Side-chain edits in a minibinder for ribonuclease P protein subunit p14

The starting design is a 79-residue helical minibinder that lays its first two helices against ribonuclease P protein subunit p14 from Lophotrochozoa. Every structure here is modelled, and every verdict on binding rests on computation rather than measurement.

Target sequence: MYRRIVSKGKAEYFYLHVTLEFEDFEDVPVDAIKFKTIIVDALQGLFGLAGASIPADILKFHQPKRSAVLRVPSSGFVKLWSSLTLLGTCMGRRCAFRVHQVTPHLMALSANSREWQL

Starting binder sequence: DEEVVKKILKTFISMNNEVIKKAKKSGKSEKIREKVLKYLLKAMEILQRIVRSGRKPDEKEIEELEKIFEQMKKILEAG

Backbone model:
């Protein structure tokens, strides 16, 4: 029975579709481990150990484009997104995260994910 | 409503991308980044409250978000 699930409660997670871009469009190799390290370092730089301990997971990673789907608990959502917004350098290079979509619903990402995955 | 939440998230992403563009152009001292972070955290807490409630944001919430983003852009332009 459907019961108005819209009232439900708090989202447990947020999902972010993001791409790490470098200023000169160079093909900088970044594997999933390095991508995660960049994120953890950004969190630690702004929020210290409390930021670094946020369990942000990479659910999908497309290495050629440095694009990922991230999952973060709702309690860490603000810190994660703020850290991605303000990151300006990594690996000794100017960079930025481009955020394509943010949603509390994983299935909303599936509707749009064909653009970056087969 | 899920469509309302989707719309506010899209709008917020657009405003946030403007902050990212200005931050890239203006060069950033640590002092300026700290000022911007305080406003960004305020804006994101408002957003998270709206998303948790699932309701359409009221006019005061929209005005507060716009004011916060304008303040962040001003800080970045002054730097």
């Amino acid at each position: 029975m459907y019961r108005r699930i819209v009232s439900k409660g708090k989202a447990e997670y947020f999902y972010l579709h993001v791409t790490l871009e470098f200023e000169d469009f160079e093909d900088v190799p970044v594997d999933a481990i390095k991508f995660k390290t960049i994120i953890v370092d950004a969190l630690q730089g702004l929020f210290g150990l409390a930021g670094a301990s946020i369990p942000a997971d990479i659910l999908k990673f497309h290495q050629p484009k440095r694009s990922a789907v991230l999952r973060v608990p709702s309690s860490g959502f603000v810190k994660l997104w703020s850290s991605l917004t303000l990151l300006g350098t990594c690996m000794g290079r100017r960079c930025a995260f481009r955020v394509h979509q943010v949603t509390p619903h994983l299935m909303a990402l599936s509707a749009n994910s064909r653009e970056w995955q087969l | 409503d899920e469509e309302v939440v989707k719309k506010i998230l899209k709008t917020f992403i657009s405003m946030n991308n403007e902050v990212i563009k200005k931050a890239k152009k203006s060069g950033k001292s640590e002092k300026i980044r700290e000022k911007v972070l305080k406003y960004l955290l305020k804006a994101m807490e408002i957003l998270q409250r709206i998303v948790r409630s699932g309701r359409k944001p009221d006019e005061k919430e929209i005005e507060e978000l716009e004011k916060i983003f304008e303040q962040m852009k001003k800080i970045l332009e002054a730097g």

On the binder's first helix, F12 and I13 rest against target W81, while N16 and I20 meet target T85. The second helix runs a nonpolar stripe, L37, L40, L41, M44, L47 and V51, across the target from L46, F47 and L86, past V78 and W81, to F14. Each design is compared with the baseline, the best so far, and edited positions always belong to the binder.

With I13->M/Q48->R, predicted affinity is much lower. In the baseline, I13 packs against target W81, V99, Q101 and V102, and Q48 lies on target F77 while hydrogen-bonding to the backbone of S74. The variant has no reliable pose. A more flexible chain at 13 or a charge at 48 could be responsible.

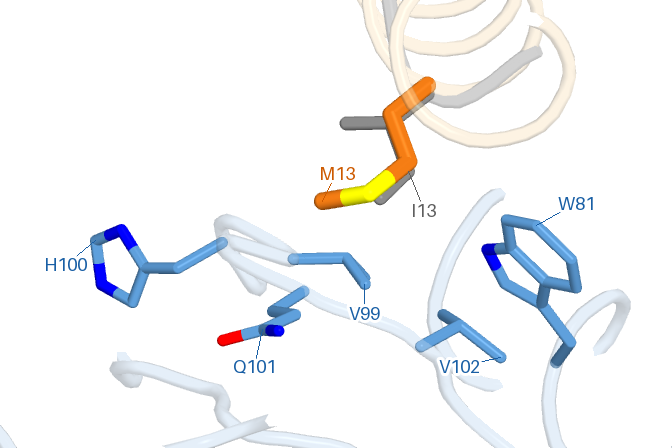
I13->M near target W81, V99, Q101 and V102, with the old side chain gray, the new one orange and target residues blue. Here and below, any dashes link polar atoms that lie close in one sampled model; the description keeps to bonds found in a majority of the models.

F12->L alone is predicted to be severely damaging. F12 lies against target W81, and with leucine the model cannot place the binder with confidence. The broad aromatic ring may provide packing that a smaller, branched chain cannot.

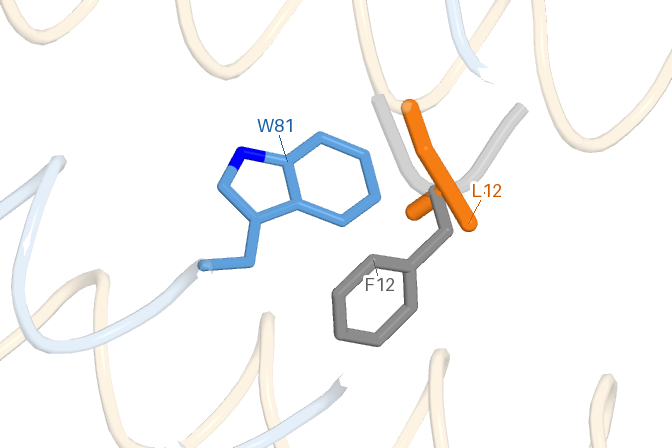
F12->L beside target W81.

Q48->Y/R52->L comes out far behind in the prediction. Tyrosine puts a rigid ring where glutamine met target S74 and F77, and leucine replaces an arginine that only grazes target G9. No dependable complex emerges to show which edit is the trouble.

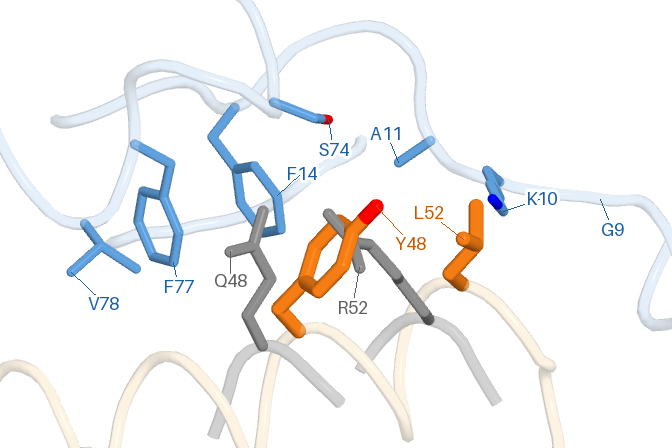
Q48->Y/R52->L laid onto the baseline pose, near target G9, F14, S74 and F77.

For N16->A/R52->K, predicted binding is far weaker, and the pose is uncertain. Lysine keeps the charge at 52, whereas alanine cannot make the hydrogen bond from N16 to target T85. That loss is the likelier cause, though the pair does not isolate it.

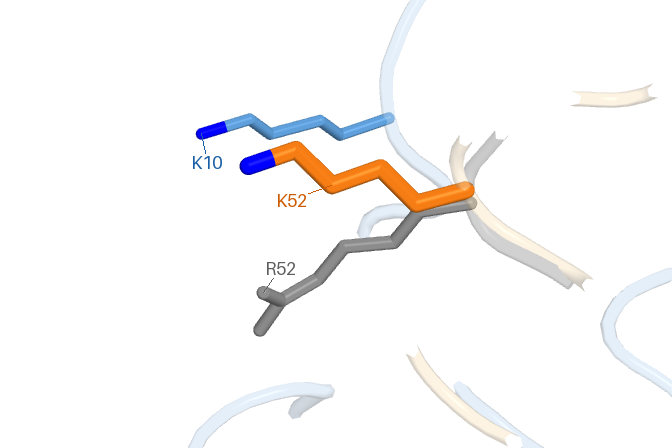
R52->K laid onto the baseline pose, near target K10.

The design F12->M/L37->F falls well behind in the prediction, with no settled binding mode. It removes the ring next to target W81 and adds one where L37 fits among target L46, F47 and L86. Lost packing at one site and crowding at the other are both plausible.

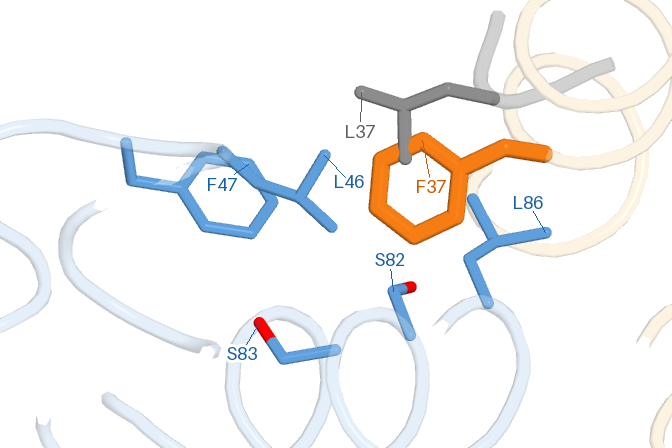
L37->F laid onto the baseline pose, among target L46, F47 and L86.

R33->E lowers predicted affinity sharply. R33 only brushes target L86, yet reversing its charge leaves the binder without a credible pose. So slight a contact does not explain the result.

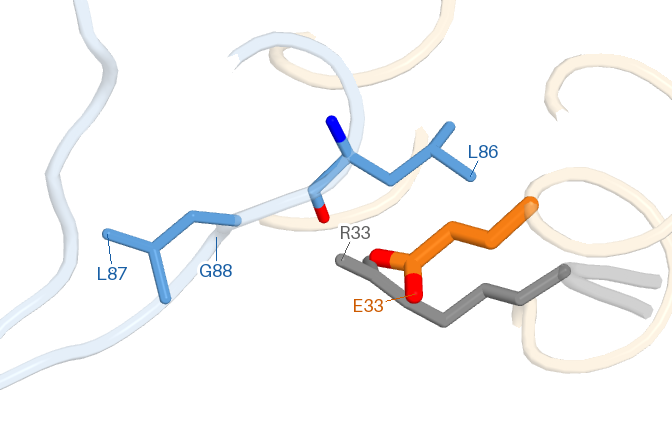
R33->E laid onto the baseline pose, near target L86, L87 and G88.

L40->M/E45->M is predicted to be very damaging. L40 sits against target S82, T85 and L86, while E45 scarcely reaches target V78. The variant cannot be placed reliably, perhaps because methionine fills leucine's seat less well, although either edit may contribute.

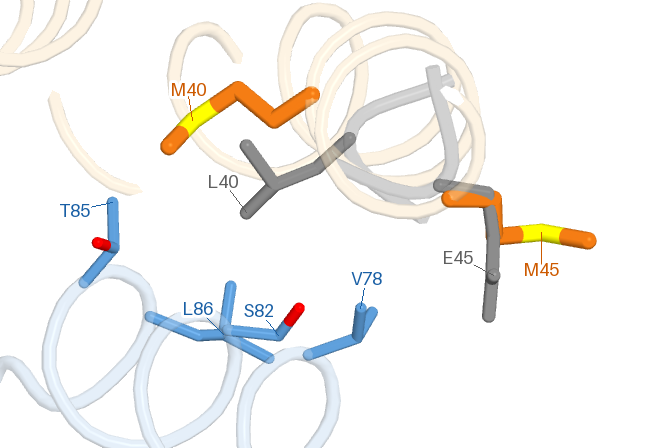
L40->M/E45->M with target V78, S82, T85 and L86.

With E2->Y/E45->W, predicted binding is much weaker. The two glutamates make only glancing contact, with target H105 and V78 respectively. Large rings in their place yield no trustworthy pose, so extra hydrophobic surface does not automatically become extra packing.

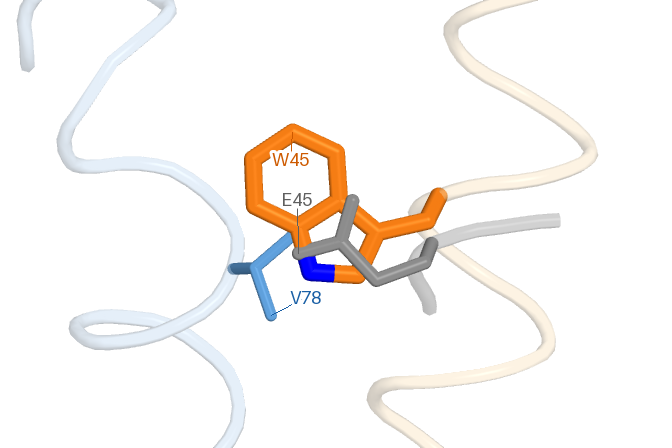
E45->W laid onto the baseline pose, near target V78.

R33->K is predicted to be tolerated, with essentially no change, and the baseline stays. Lysine skims target L86 just as arginine does. Set beside the glutamate result, this suggests that charge matters more here than the exact shape of the side chain.

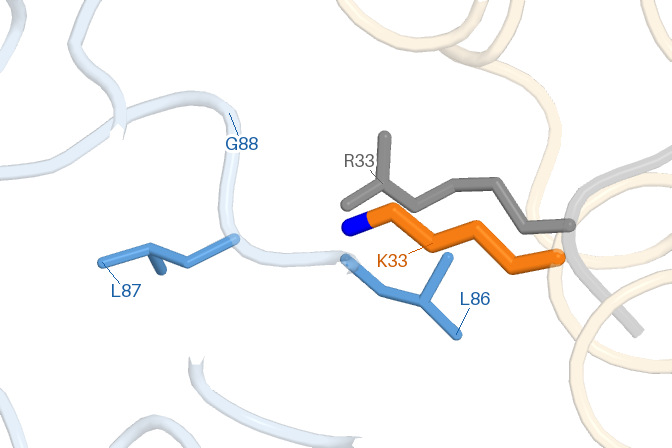
R33->K near target L86, L87 and G88.

Predicted affinity drops steeply for F12->L/I20->V, and the pose is unresolved. Valine shortens the side chain that rests on target T85. Since the leucine edit at target W81 is already damaging alone, this design says little about valine.

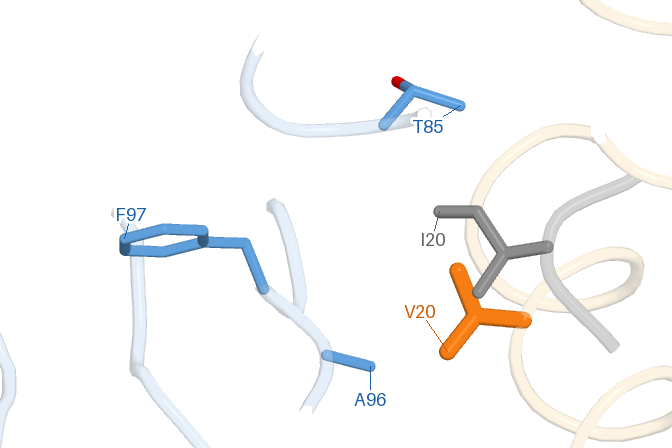
I20->V near target T85, A96 and F97.

I13->A comes out far behind in the prediction. A methyl group cannot span the space from target W81 to V99, Q101 and V102 as isoleucine does. The resulting gap probably explains why no convincing complex forms.

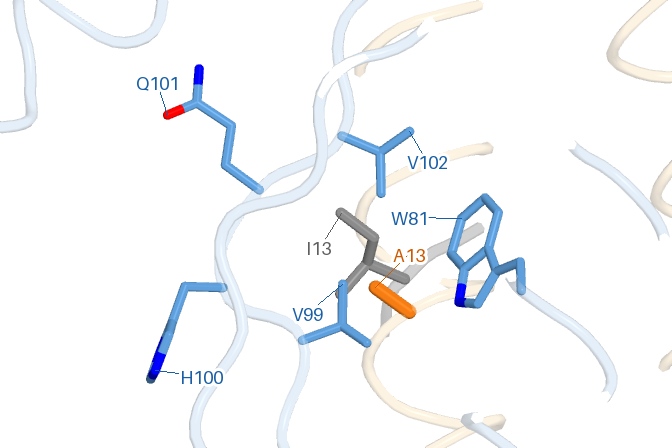
I13->A laid onto the baseline pose, near target W81, V99, Q101 and V102.

With Q48->M, predicted affinity is higher. The hydrogen bond to the backbone of target S74 disappears, but methionine keeps the contact with F77 and also reaches F14. Nearby, binder M44 loses its packing on target S82. A flexible, uncharged, nonpolar chain seems to suit these aromatic rings better than an amide does. The edit is carried into the baseline.

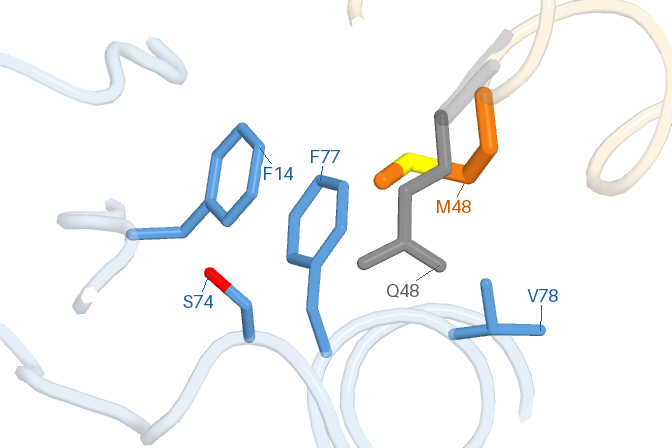
Q48->M among target F14, S74, F77 and V78.

A23->Y/R52->A is predicted to be advantageous. A23 hardly touches target R94, whereas tyrosine packs against target L86. R52 only grazes target K8 and G9, whereas alanine settles against F14. Elsewhere, binder L41 and E45 gain packing on target V78, and binder V51 on V102. The first helix gives up the contacts of V5 with target P104, F12 with W81 and I13 with V99.

The binder appears to reseat itself in favor of its second helix. The added ring may help, as may removing a positive charge near target K8, but the two cannot be separated. Both edits join M48 in the baseline.

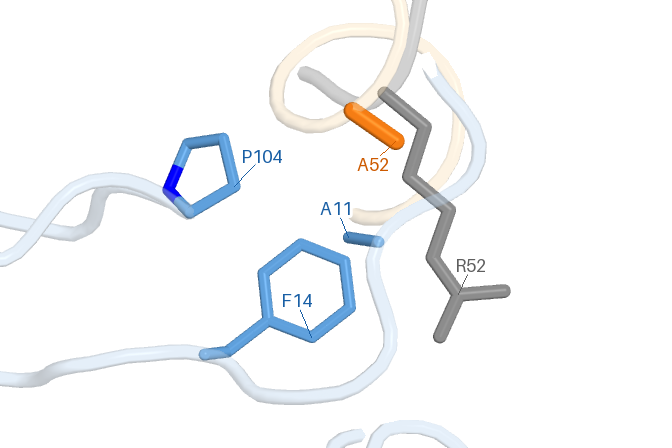
R52->A near target A11, F14 and P104, with the previous binder laid onto the new pose.

For N16->Q, predicted binding is much weaker. Glutamine keeps the hydrogen bond and packing with target T85 and adds both with W81. However, binder L37 loses target F47, binder V51 loses target V102, and a like-charge contact between binder K28 and target R94 is relieved. The longer amide may nudge the binder out of its seat, costing more than it gains locally.

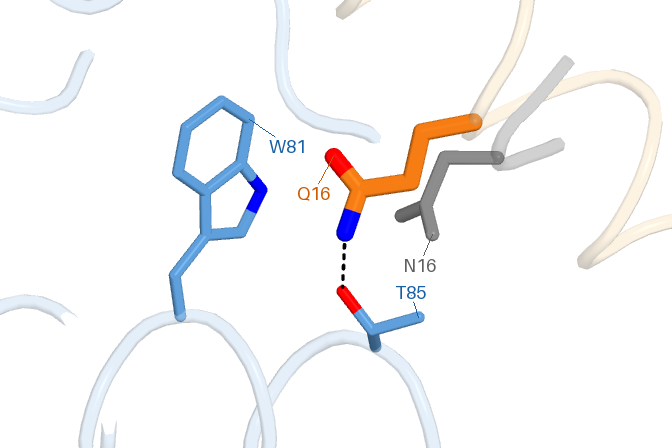
N16->Q beside target W81 and T85.

N16->Q/R33->K also finishes far behind in the prediction. Q16 bonds to target T85 and packs on T85 and W81. R33, which in this baseline lies against target L46, gives way to a lysine against L86. Binder V51 again loses target V102, and binder A52 loses F14. Glutamine alone could account for the decline.

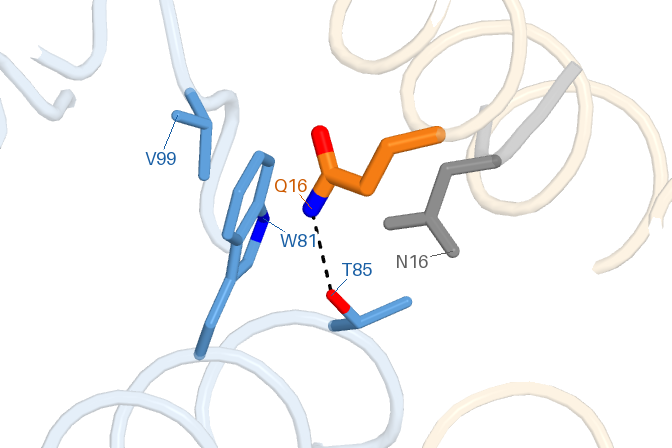
N16->Q with target W81, T85 and V99.

F12->L/S53->A is predicted to be strongly damaging. Neither original residue holds a steady target contact in this baseline. L12 now packs on target W81 and A53 brushes G9, but binder L37 loses target F47. These shifts explain the size of the drop poorly, although it agrees with the earlier F12 replacements. The ring may also support the binder's own fold.

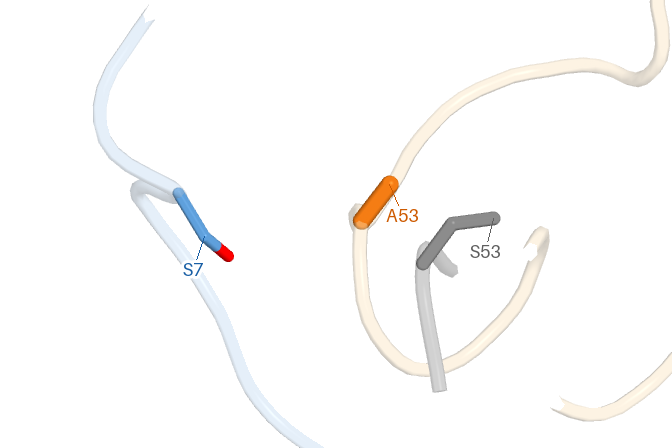
S53->A near target S7, with the baseline binder laid onto the new pose.

With Y23->R/L37->I, predicted affinity is far lower and no reliable pose remains. Arginine replaces the ring on target L86 with a charged chain. Isoleucine moves the branch point of the residue that meets target L46, F47 and L86. Both disturb the same nonpolar patch, and either could be responsible.

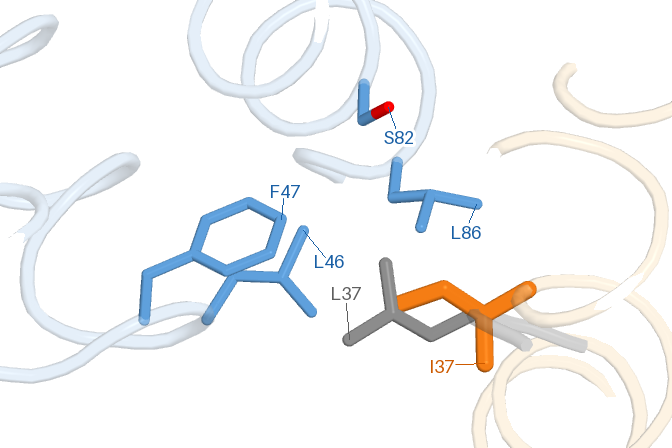
L37->I among target L46, F47, S82 and L86.

The best design overall carries A23->Y/Q48->M/R52->A. It comes out far ahead of the start in the prediction, with a confidently modelled interface.

Final binder sequence: DEEVVKKILKTFISMNNEVIKKYKKSGKSEKIREKVLKYLLKAMEILMRIVASGRKPDEKEIEELEKIFEQMKKILEAG

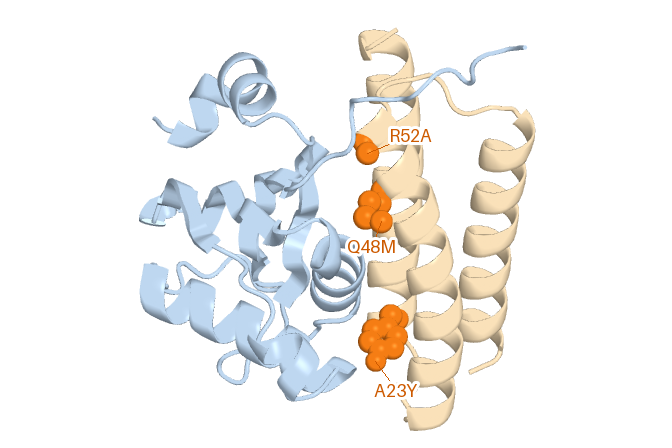
The final complex, with the target pale blue, the binder pale orange and the side chains that differ from the start as orange spheres.

Against this target, the predictions favor a closely fitted nonpolar stripe. Binder L37, L40, L41, M44 and L47 cover the surface formed by target L46, F47, V78, W81, S82, T85 and L86, and I13 supplies aliphatic bulk at W81. Methionine is favored at 48, against target F14, F77 and V78, with V51 alongside. Tyrosine at 23 on target L86 and alanine at 52 on F14 are favored as a pair. The predictions also prefer a short amide at 16 for target T85, phenylalanine at 12 even without a steady contact, and a positive side chain at 33. In the final model, binder K24 adds a salt bridge to target E23, and binder K6 a hydrogen bond to target N112.

The single edits to avoid, by prediction, are leucine at 12, alanine at 13, glutamine at 16 and glutamate at 33. Replacing L37, L40 or E45, or putting arginine or tyrosine at 48, looks unfavorable too, though only on the evidence of paired edits. A new local contact is not enough to make a design better if the rest of the stripe slips out of place.